Student: The target is an Nlp family transcriptional regulator from Rhodobacterales: MSVDLQRHELIKFRLRSGGSSFAQVARTEGVLPSSVTVVSQGYRRSHRIQAAIARALGTTAQELFPERYPAKEDDMQK

The starting binder is a nanobody, numbered sequentially along its chain: QLQLVESGGGLVQAGGSMRLSCAASGFMFILKMGWHRQAPGKQRELVAKIQFIRTIYDDSVKGRFTISRDNTKNTVYLQMNSLKVEDTAVYYCAAKTLLPGSSERYWGQGTQVTVSS

Co-folded model of the target and the binder:
């Protein structure tokens, strides 16, 4: 639903600088690289793929794609 | 290491407008940036934050304040309209970064906003 191409480019850059890539994430998950790309961009939602991208970056899917998950109380407090 | 530099604060009459800026220097993957404020005798409270396309506002500022981010400059802005005396506070920029295996939170030194009637 929500597209964020700037975040997508940041993710792409960070994956490559860490020795990974969308293609590597796709291989690990057994999905097409185009599926990882469209999920990263926001044209599709997939918790499985979002979590895989986030793991490759050392973070969680909620931190990386906060608009795709319910808001938590701690988002407002701190 | 990330440094945050606020600017734009000052004195303004009630009903007026002001824009705060916060520039982040250093190479970092910045997960979120935002503004907090602390009035005399009160605790520091969240005003607004931006995390990619998601924005969150304190109820007291919704409709009056707008947070935005210029990704080409790693700069966040807070546009404050319809200012009230109770908006008087020191405004602090905050950022949370992603480092390999961890994240770090950074604060600016603050900028004074004073709203007079």
């Amino acid at each position: 639903m929500s597209v964020d191409l700037q975040r997508h480019e940041l993710i792409k850059f960070r994956l490559r600088s860490g020795g990974s890539s969308f293609a590597q994430v796709a291989r690990t998950e057994g999905v097409l690289p185009s599926s990882v790309t469209v999920v990263s961009q926001g044209y599709r939602r997939s918790h499985r793929i979002q979590a895989a991208i986030a793991r490759a970056l050392g973070t969680t899917a909620q931190e990386l794609f906060p608009e795709r998950y319910p808001a938590k109380e701690d988002d407002m407090q701190k | 290491q990330l440094q945050l530099v606020e600017s734009g604060g000052g004195l303004v009459q009630a009903g007026g407008s002001m824009r705060l800026s916060c520039a982040a220097s250093g190479f970092m993957f910045i997960l979120k940036m935002g503004w907090h404020r602390q009035a005399p005798g009160k605790q520091r409270e969240l005003v607004a934050k931006i995390q990619f396309i998601r924005t969150i506002y304190d109820d007291s500022v919704k409709g009056r304040f707008t947070i935005s981010r210029d990704n080409t400059k790693n700069t966040v802005y807070l546009q404050m309209n319809s200012l009230k005396v109770e908006d008087t506070a020191v405004y602090y920029c905050a950022a949370k970064t992603l480092l390999p295996g961890s994240s770090e939170r950074y604060w600016g030194q603050g900028t004074q906003v004073t709203v007079s009637s």

How does it sit?

Tutor: Structures and outcomes here are all computed, not measured. The binder's CDR2 makes much of the interface: Gln51 hydrogen-bonds to the backbone of target Glu63, Phe52 rests against target Arg7 and Leu64, Ile53 meets target Ser2, Asp4 and Glu67, and Arg54 forms a salt bridge with target Asp75. In CDR1, Phe29 lies on a target helix at Leu10 and Arg14. In CDR3, Leu98 leans on target Leu57 and Thr59.

Student: Does the first trial, lysine 32 to arginine in the binder's CDR1, damage the interface?

Tutor: Yes, predicted binding suffers greatly. Lys32 only grazes target Glu63, yet the variant has no reliable placement. That faint contact doesn't explain the loss.

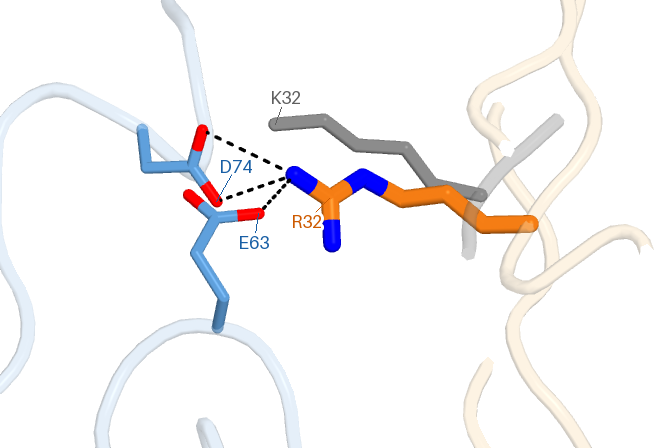
Lysine 32 to arginine near target Glu63 and Asp74, with the old side chain gray, the new one orange and target residues blue. Dashes in these pictures mark polar contacts in a single prediction; the text follows the consensus of the predictions, so the two can differ.

Student: With methionine 28 to glycine, glutamine 51 to serine and lysine 96 to arginine, does the binder attach better?

Tutor: No, it is predicted to attach far less well, with no convincing complex. Serine may be too short for Gln51's hydrogen bond to target Glu63, but no substitution can be blamed individually.

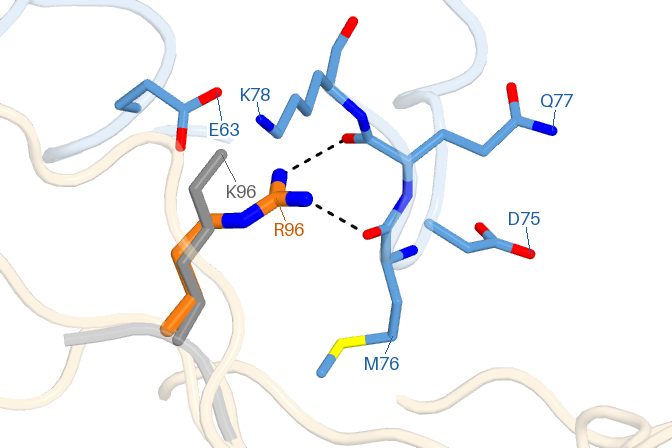
Lysine 96 to arginine, with target Glu63 and Asp75 through Lys78.

Student: Does isoleucine 53 to leucine in CDR2 make the binder stickier?

Tutor: Yes, much stickier in the model, and this becomes the running best. Leucine meets the same target Ser2, Asp4 and Glu67, while binder Phe29 gains target Leu64 and binder Arg54 hydrogen-bonds to the backbone of target Tyr69. Moving the side chain's branch outward may let the loop settle better.

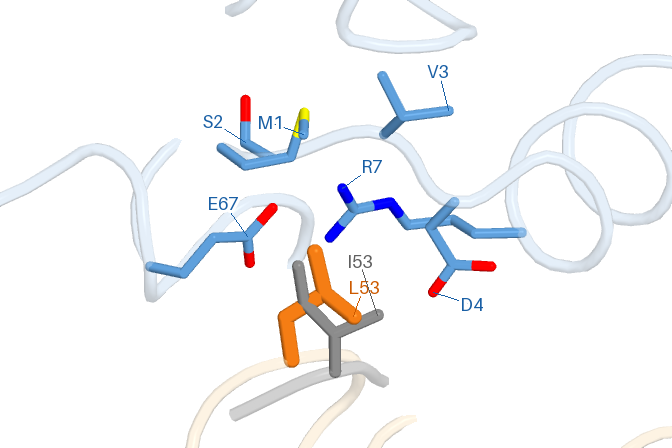
Isoleucine 53 to leucine, beside target Ser2, Asp4 and Glu67.

Student: Are lysine 32 to serine, arginine 54 to valine and glycine 101 to phenylalanine, one in each binder CDR, beneficial together?

Tutor: Yes, a benefit is predicted, and all three join the running best. Ser32 has no steady contact, and Phe101 brushes target Gly58. Val54 sits against target Pro66 and Glu67, giving up arginine's hydrogen bonds and salt bridge. Binder Lys49 and Ile56 also release the target's tail, while binder Lys96 gains a salt bridge with target Glu63. Compact nonpolar packing may suit the proline ring, but credit belongs to the set.

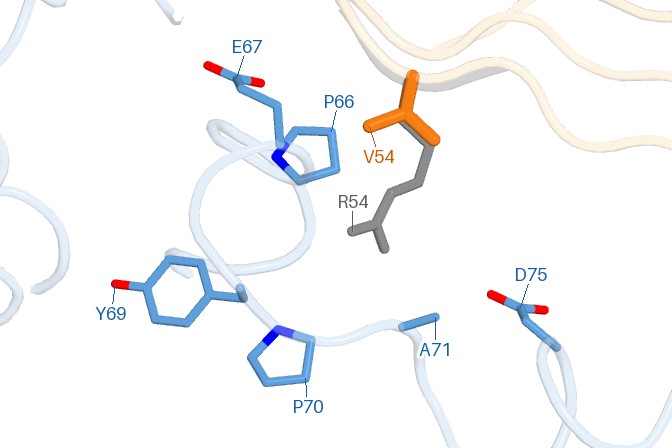
Arginine 54 to valine, with target Pro66, Glu67 and Asp75.

Student: With leucine 53 to aspartate, does the binder hold more tightly than the running best?

Tutor: No, predicted binding is far weaker, with no dependable arrangement. Aspartate would put negative charge where leucine meets target Asp4 and Glu67, so repulsion is plausible.

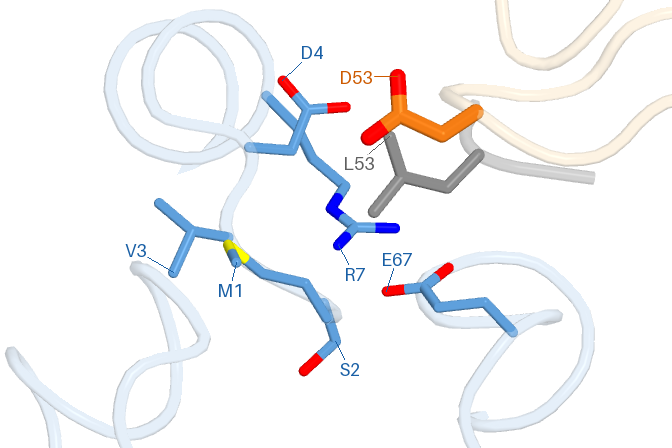
Leucine 53 to aspartate, laid onto the earlier design's pose near target Asp4 and Glu67.

Student: Does leucine 99 to glutamine in the binder's CDR3 harm the interface?

Tutor: No, binding is expected to hold, though the running best stays. Leucine skims target Arg14 and Leu57, and glutamine only Arg14, so little packing seems at stake.

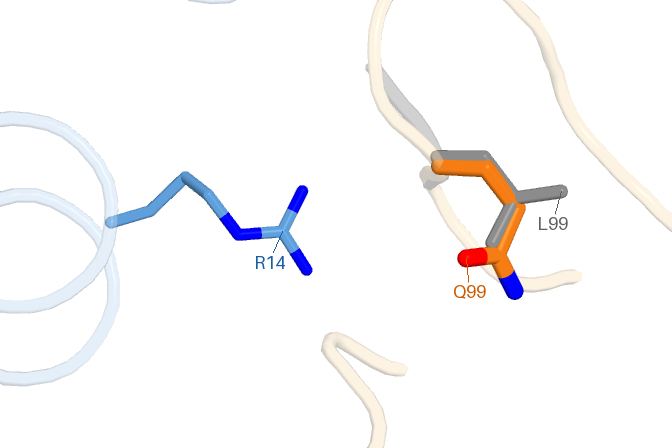
Leucine 99 to glutamine, near target Arg14.

Student: After lysine 96 to asparagine in CDR3, does the binder attach better?

Tutor: No, it is modelled to attach about as before, so lysine stays. The salt bridge with target Glu63 disappears, suggesting it adds little, perhaps because pairing charges costs them favorable contact with water.

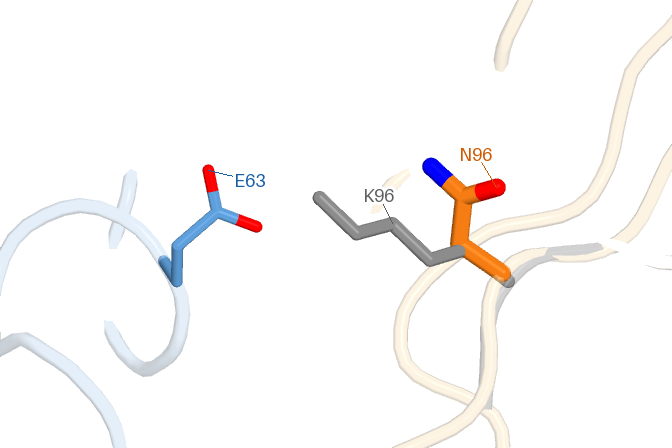
Lysine 96 to asparagine, near target Glu63.

Student: Does phenylalanine 29 to tyrosine in CDR1 make the binder stickier?

Tutor: No, it is predicted to be less sticky. Phenylalanine nestles among target Leu10, Ile11, Arg14 and Leu64. Tyrosine loses Ile11 and Leu64 and meets target Phe13 instead. Its hydroxyl probably fits poorly in this largely nonpolar patch.

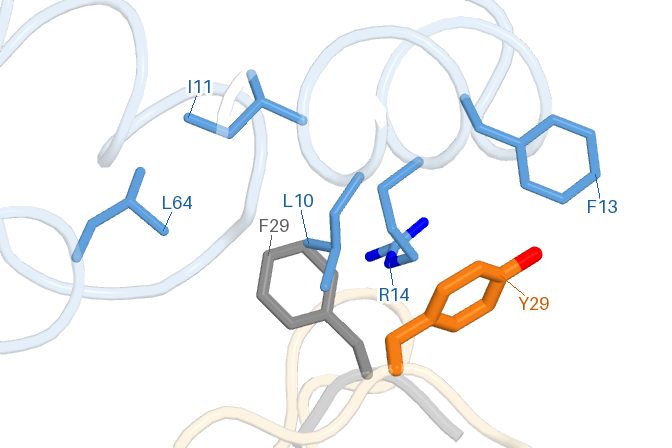
Phenylalanine 29 to tyrosine, among target Leu10, Ile11, Phe13, Arg14 and Leu64.

Student: Is phenylalanine 27 to leucine, also in the binder's CDR1, beneficial?

Tutor: No, it is computed to be inconsequential and isn't kept. Neither side chain touches the target consistently.

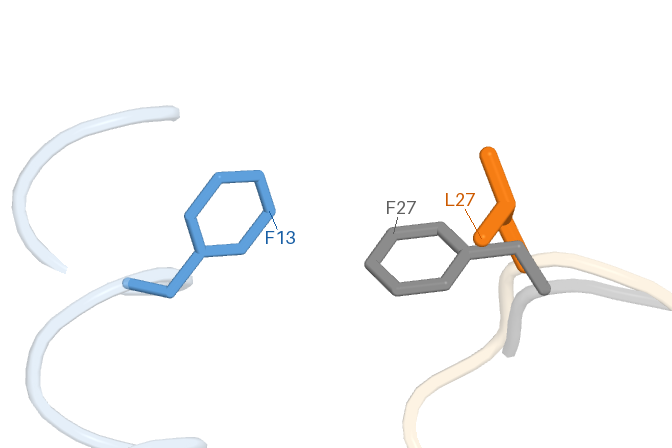
Phenylalanine 27 to leucine, with target Phe13.

Student: Does the binder hold more tightly with phenylalanine 29 to methionine, phenylalanine 52 to valine and leucine 53 to glycine?

Tutor: No, modelled binding is much weaker, and no trustworthy complex emerges. Both rings that meet target Leu64 go, along with the side chain against target Asp4 and Glu67. Lost packing is a likely cause, though the effects can't be separated.

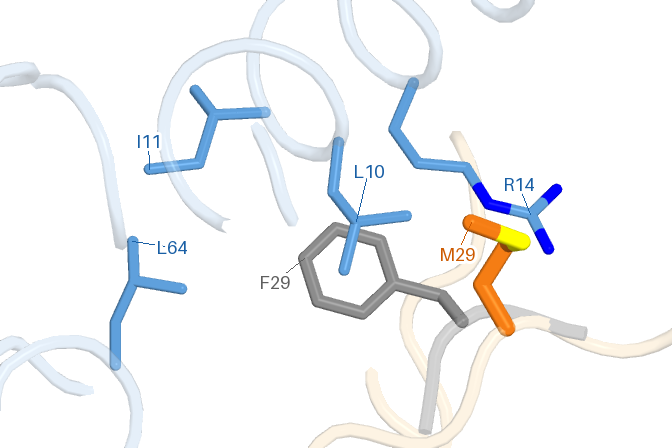
Phenylalanine 29 to methionine, among target Leu10, Ile11, Arg14 and Leu64.

Student: Does the binder's phenylalanine 52 to methionine, alone, damage the interface?

Tutor: Yes, predicted binding suffers badly. Methionine keeps target Arg7 and Pro66 but loses Leu64. A flexible chain apparently cannot fill this space as a broad, flat ring does.

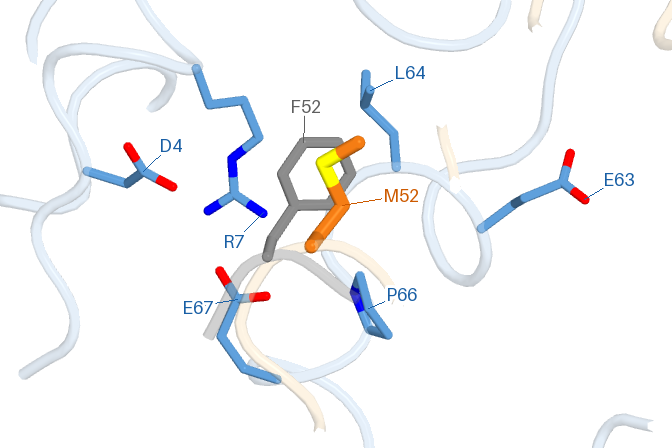
Phenylalanine 52 to methionine, among target Arg7, Leu64 and Pro66.

Student: After leucine 31 to proline in CDR1, does the binder attach better?

Tutor: No, it is expected to attach far less well. Leucine merely grazes target Glu63, and proline target Leu10. But binder Phe29 loses target Ile11, Arg14 and Leu64, shifting toward Gln6, and new contacts elsewhere don't compensate. Proline's constrained backbone probably reshapes the loop.

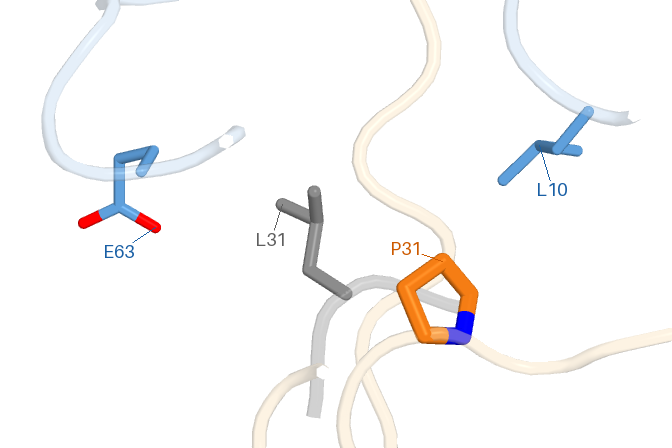
Leucine 31 to proline, near target Leu10 and Glu63.

Student: Does proline 100 to methionine in CDR3 make the binder stickier?

Tutor: No, it is about equally sticky by prediction, so proline stays. Both brush target Arg14. Methionine adds light touches on target Leu57 and Gly58, and binder Leu99 gains a backbone hydrogen bond to target Arg14, without evident benefit.

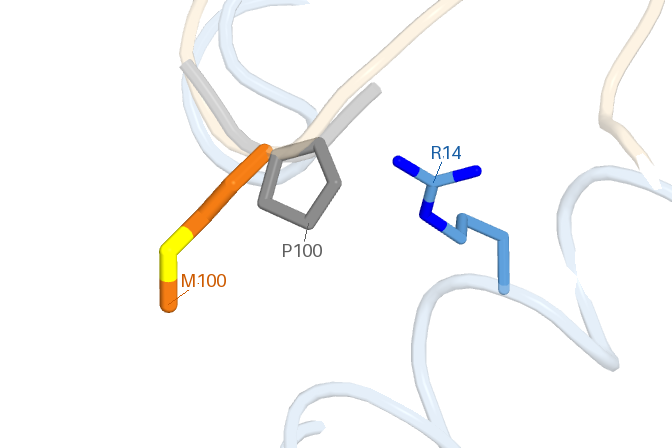
Proline 100 to methionine, near target Arg14.

Student: Are phenylalanine 29 to arginine, phenylalanine 52 to leucine and valine 54 to alanine beneficial for the binder?

Tutor: No, they are predicted to be highly detrimental, leaving its position uncertain. Arginine would bring positive charge beside target Arg14, and the smaller side chains would offer target Pro66 less surface. Any of these could contribute.

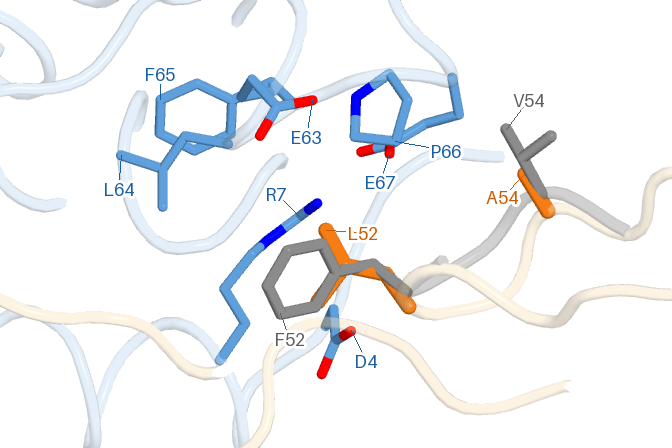
Phenylalanine 52 to leucine and valine 54 to alanine, laid onto the earlier design's pose near target Arg7, Leu64, Pro66 and Glu67.

Student: With leucine 53 to histidine, does the binder hold more tightly than the running best?

Tutor: No, computed binding is far weaker. Histidine still meets target Asp4 and Glu67, even hydrogen-bonding to Asp4, but loses Ser2. Leucine's shape seems to matter more than an added polar bond.

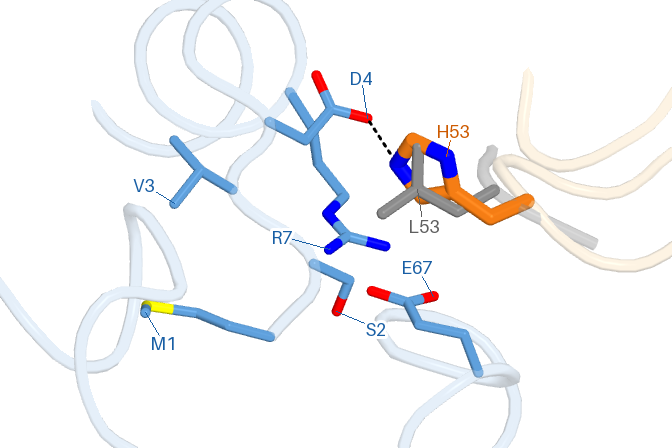
Leucine 53 to histidine, beside target Ser2, Asp4 and Glu67.

Student: Does leucine 31 to methionine in the binder hurt the interface?

Tutor: No, predicted binding holds, and the running best is unchanged. Methionine grazes target Glu63, as leucine does, plus Thr59. This tolerance supports a backbone explanation for proline's effect.

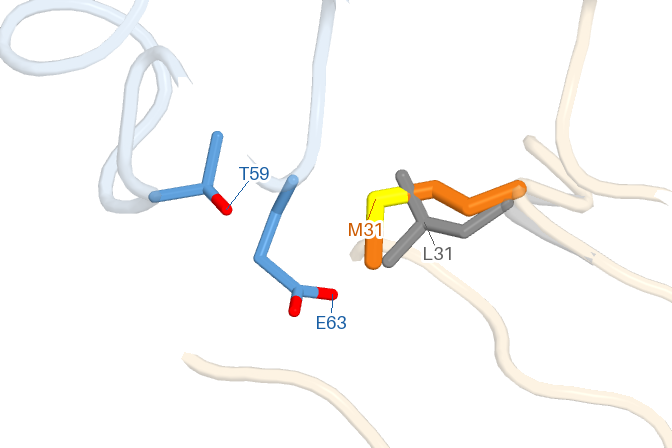
Leucine 31 to methionine, near target Thr59 and Glu63.

Student: Which design is best overall?

Tutor: The one combining lysine 32 to serine, isoleucine 53 to leucine, arginine 54 to valine and glycine 101 to phenylalanine. Its interface is confidently modelled, and it is predicted to bind far better than the start: QLQLVESGGGLVQAGGSMRLSCAASGFMFILSMGWHRQAPGKQRELVAKIQFLVTIYDDSVKGRFTISRDNTKNTVYLQMNSLKVEDTAVYYCAAKTLLPFSSERYWGQGTQVTVSS

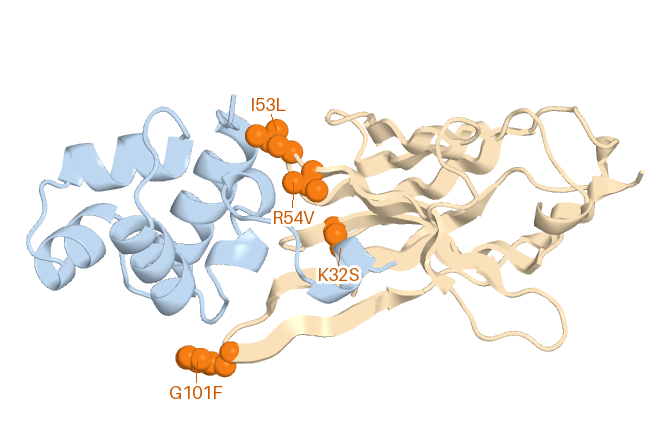
The final complex, with the target pale blue, the binder pale orange and side chains that differ from the start as orange spheres.

Student: What does this target want from a binder?

Tutor: The predictions favor closely fitted nonpolar side chains: binder Phe29 against target Leu10, Ile11, Arg14 and Leu64, binder Phe52 against target Arg7, Leu64 and Pro66, and binder Leu53 against target Ser2, Asp4 and Glu67. Around them, binder Gln51 hydrogen-bonds to the target backbone while binder Val54 and Leu98 add packing, though no trial isolates these three. Binder positions 27, 96, 99 and 100 tolerate the single substitutions tried, without gain.

On the binder, the predictions argue against a ring hydroxyl at 29, proline at 31, arginine at 32, losing the ring at 52, and aspartate or histidine at 53. They favor preserving the central fit over adding polar contacts.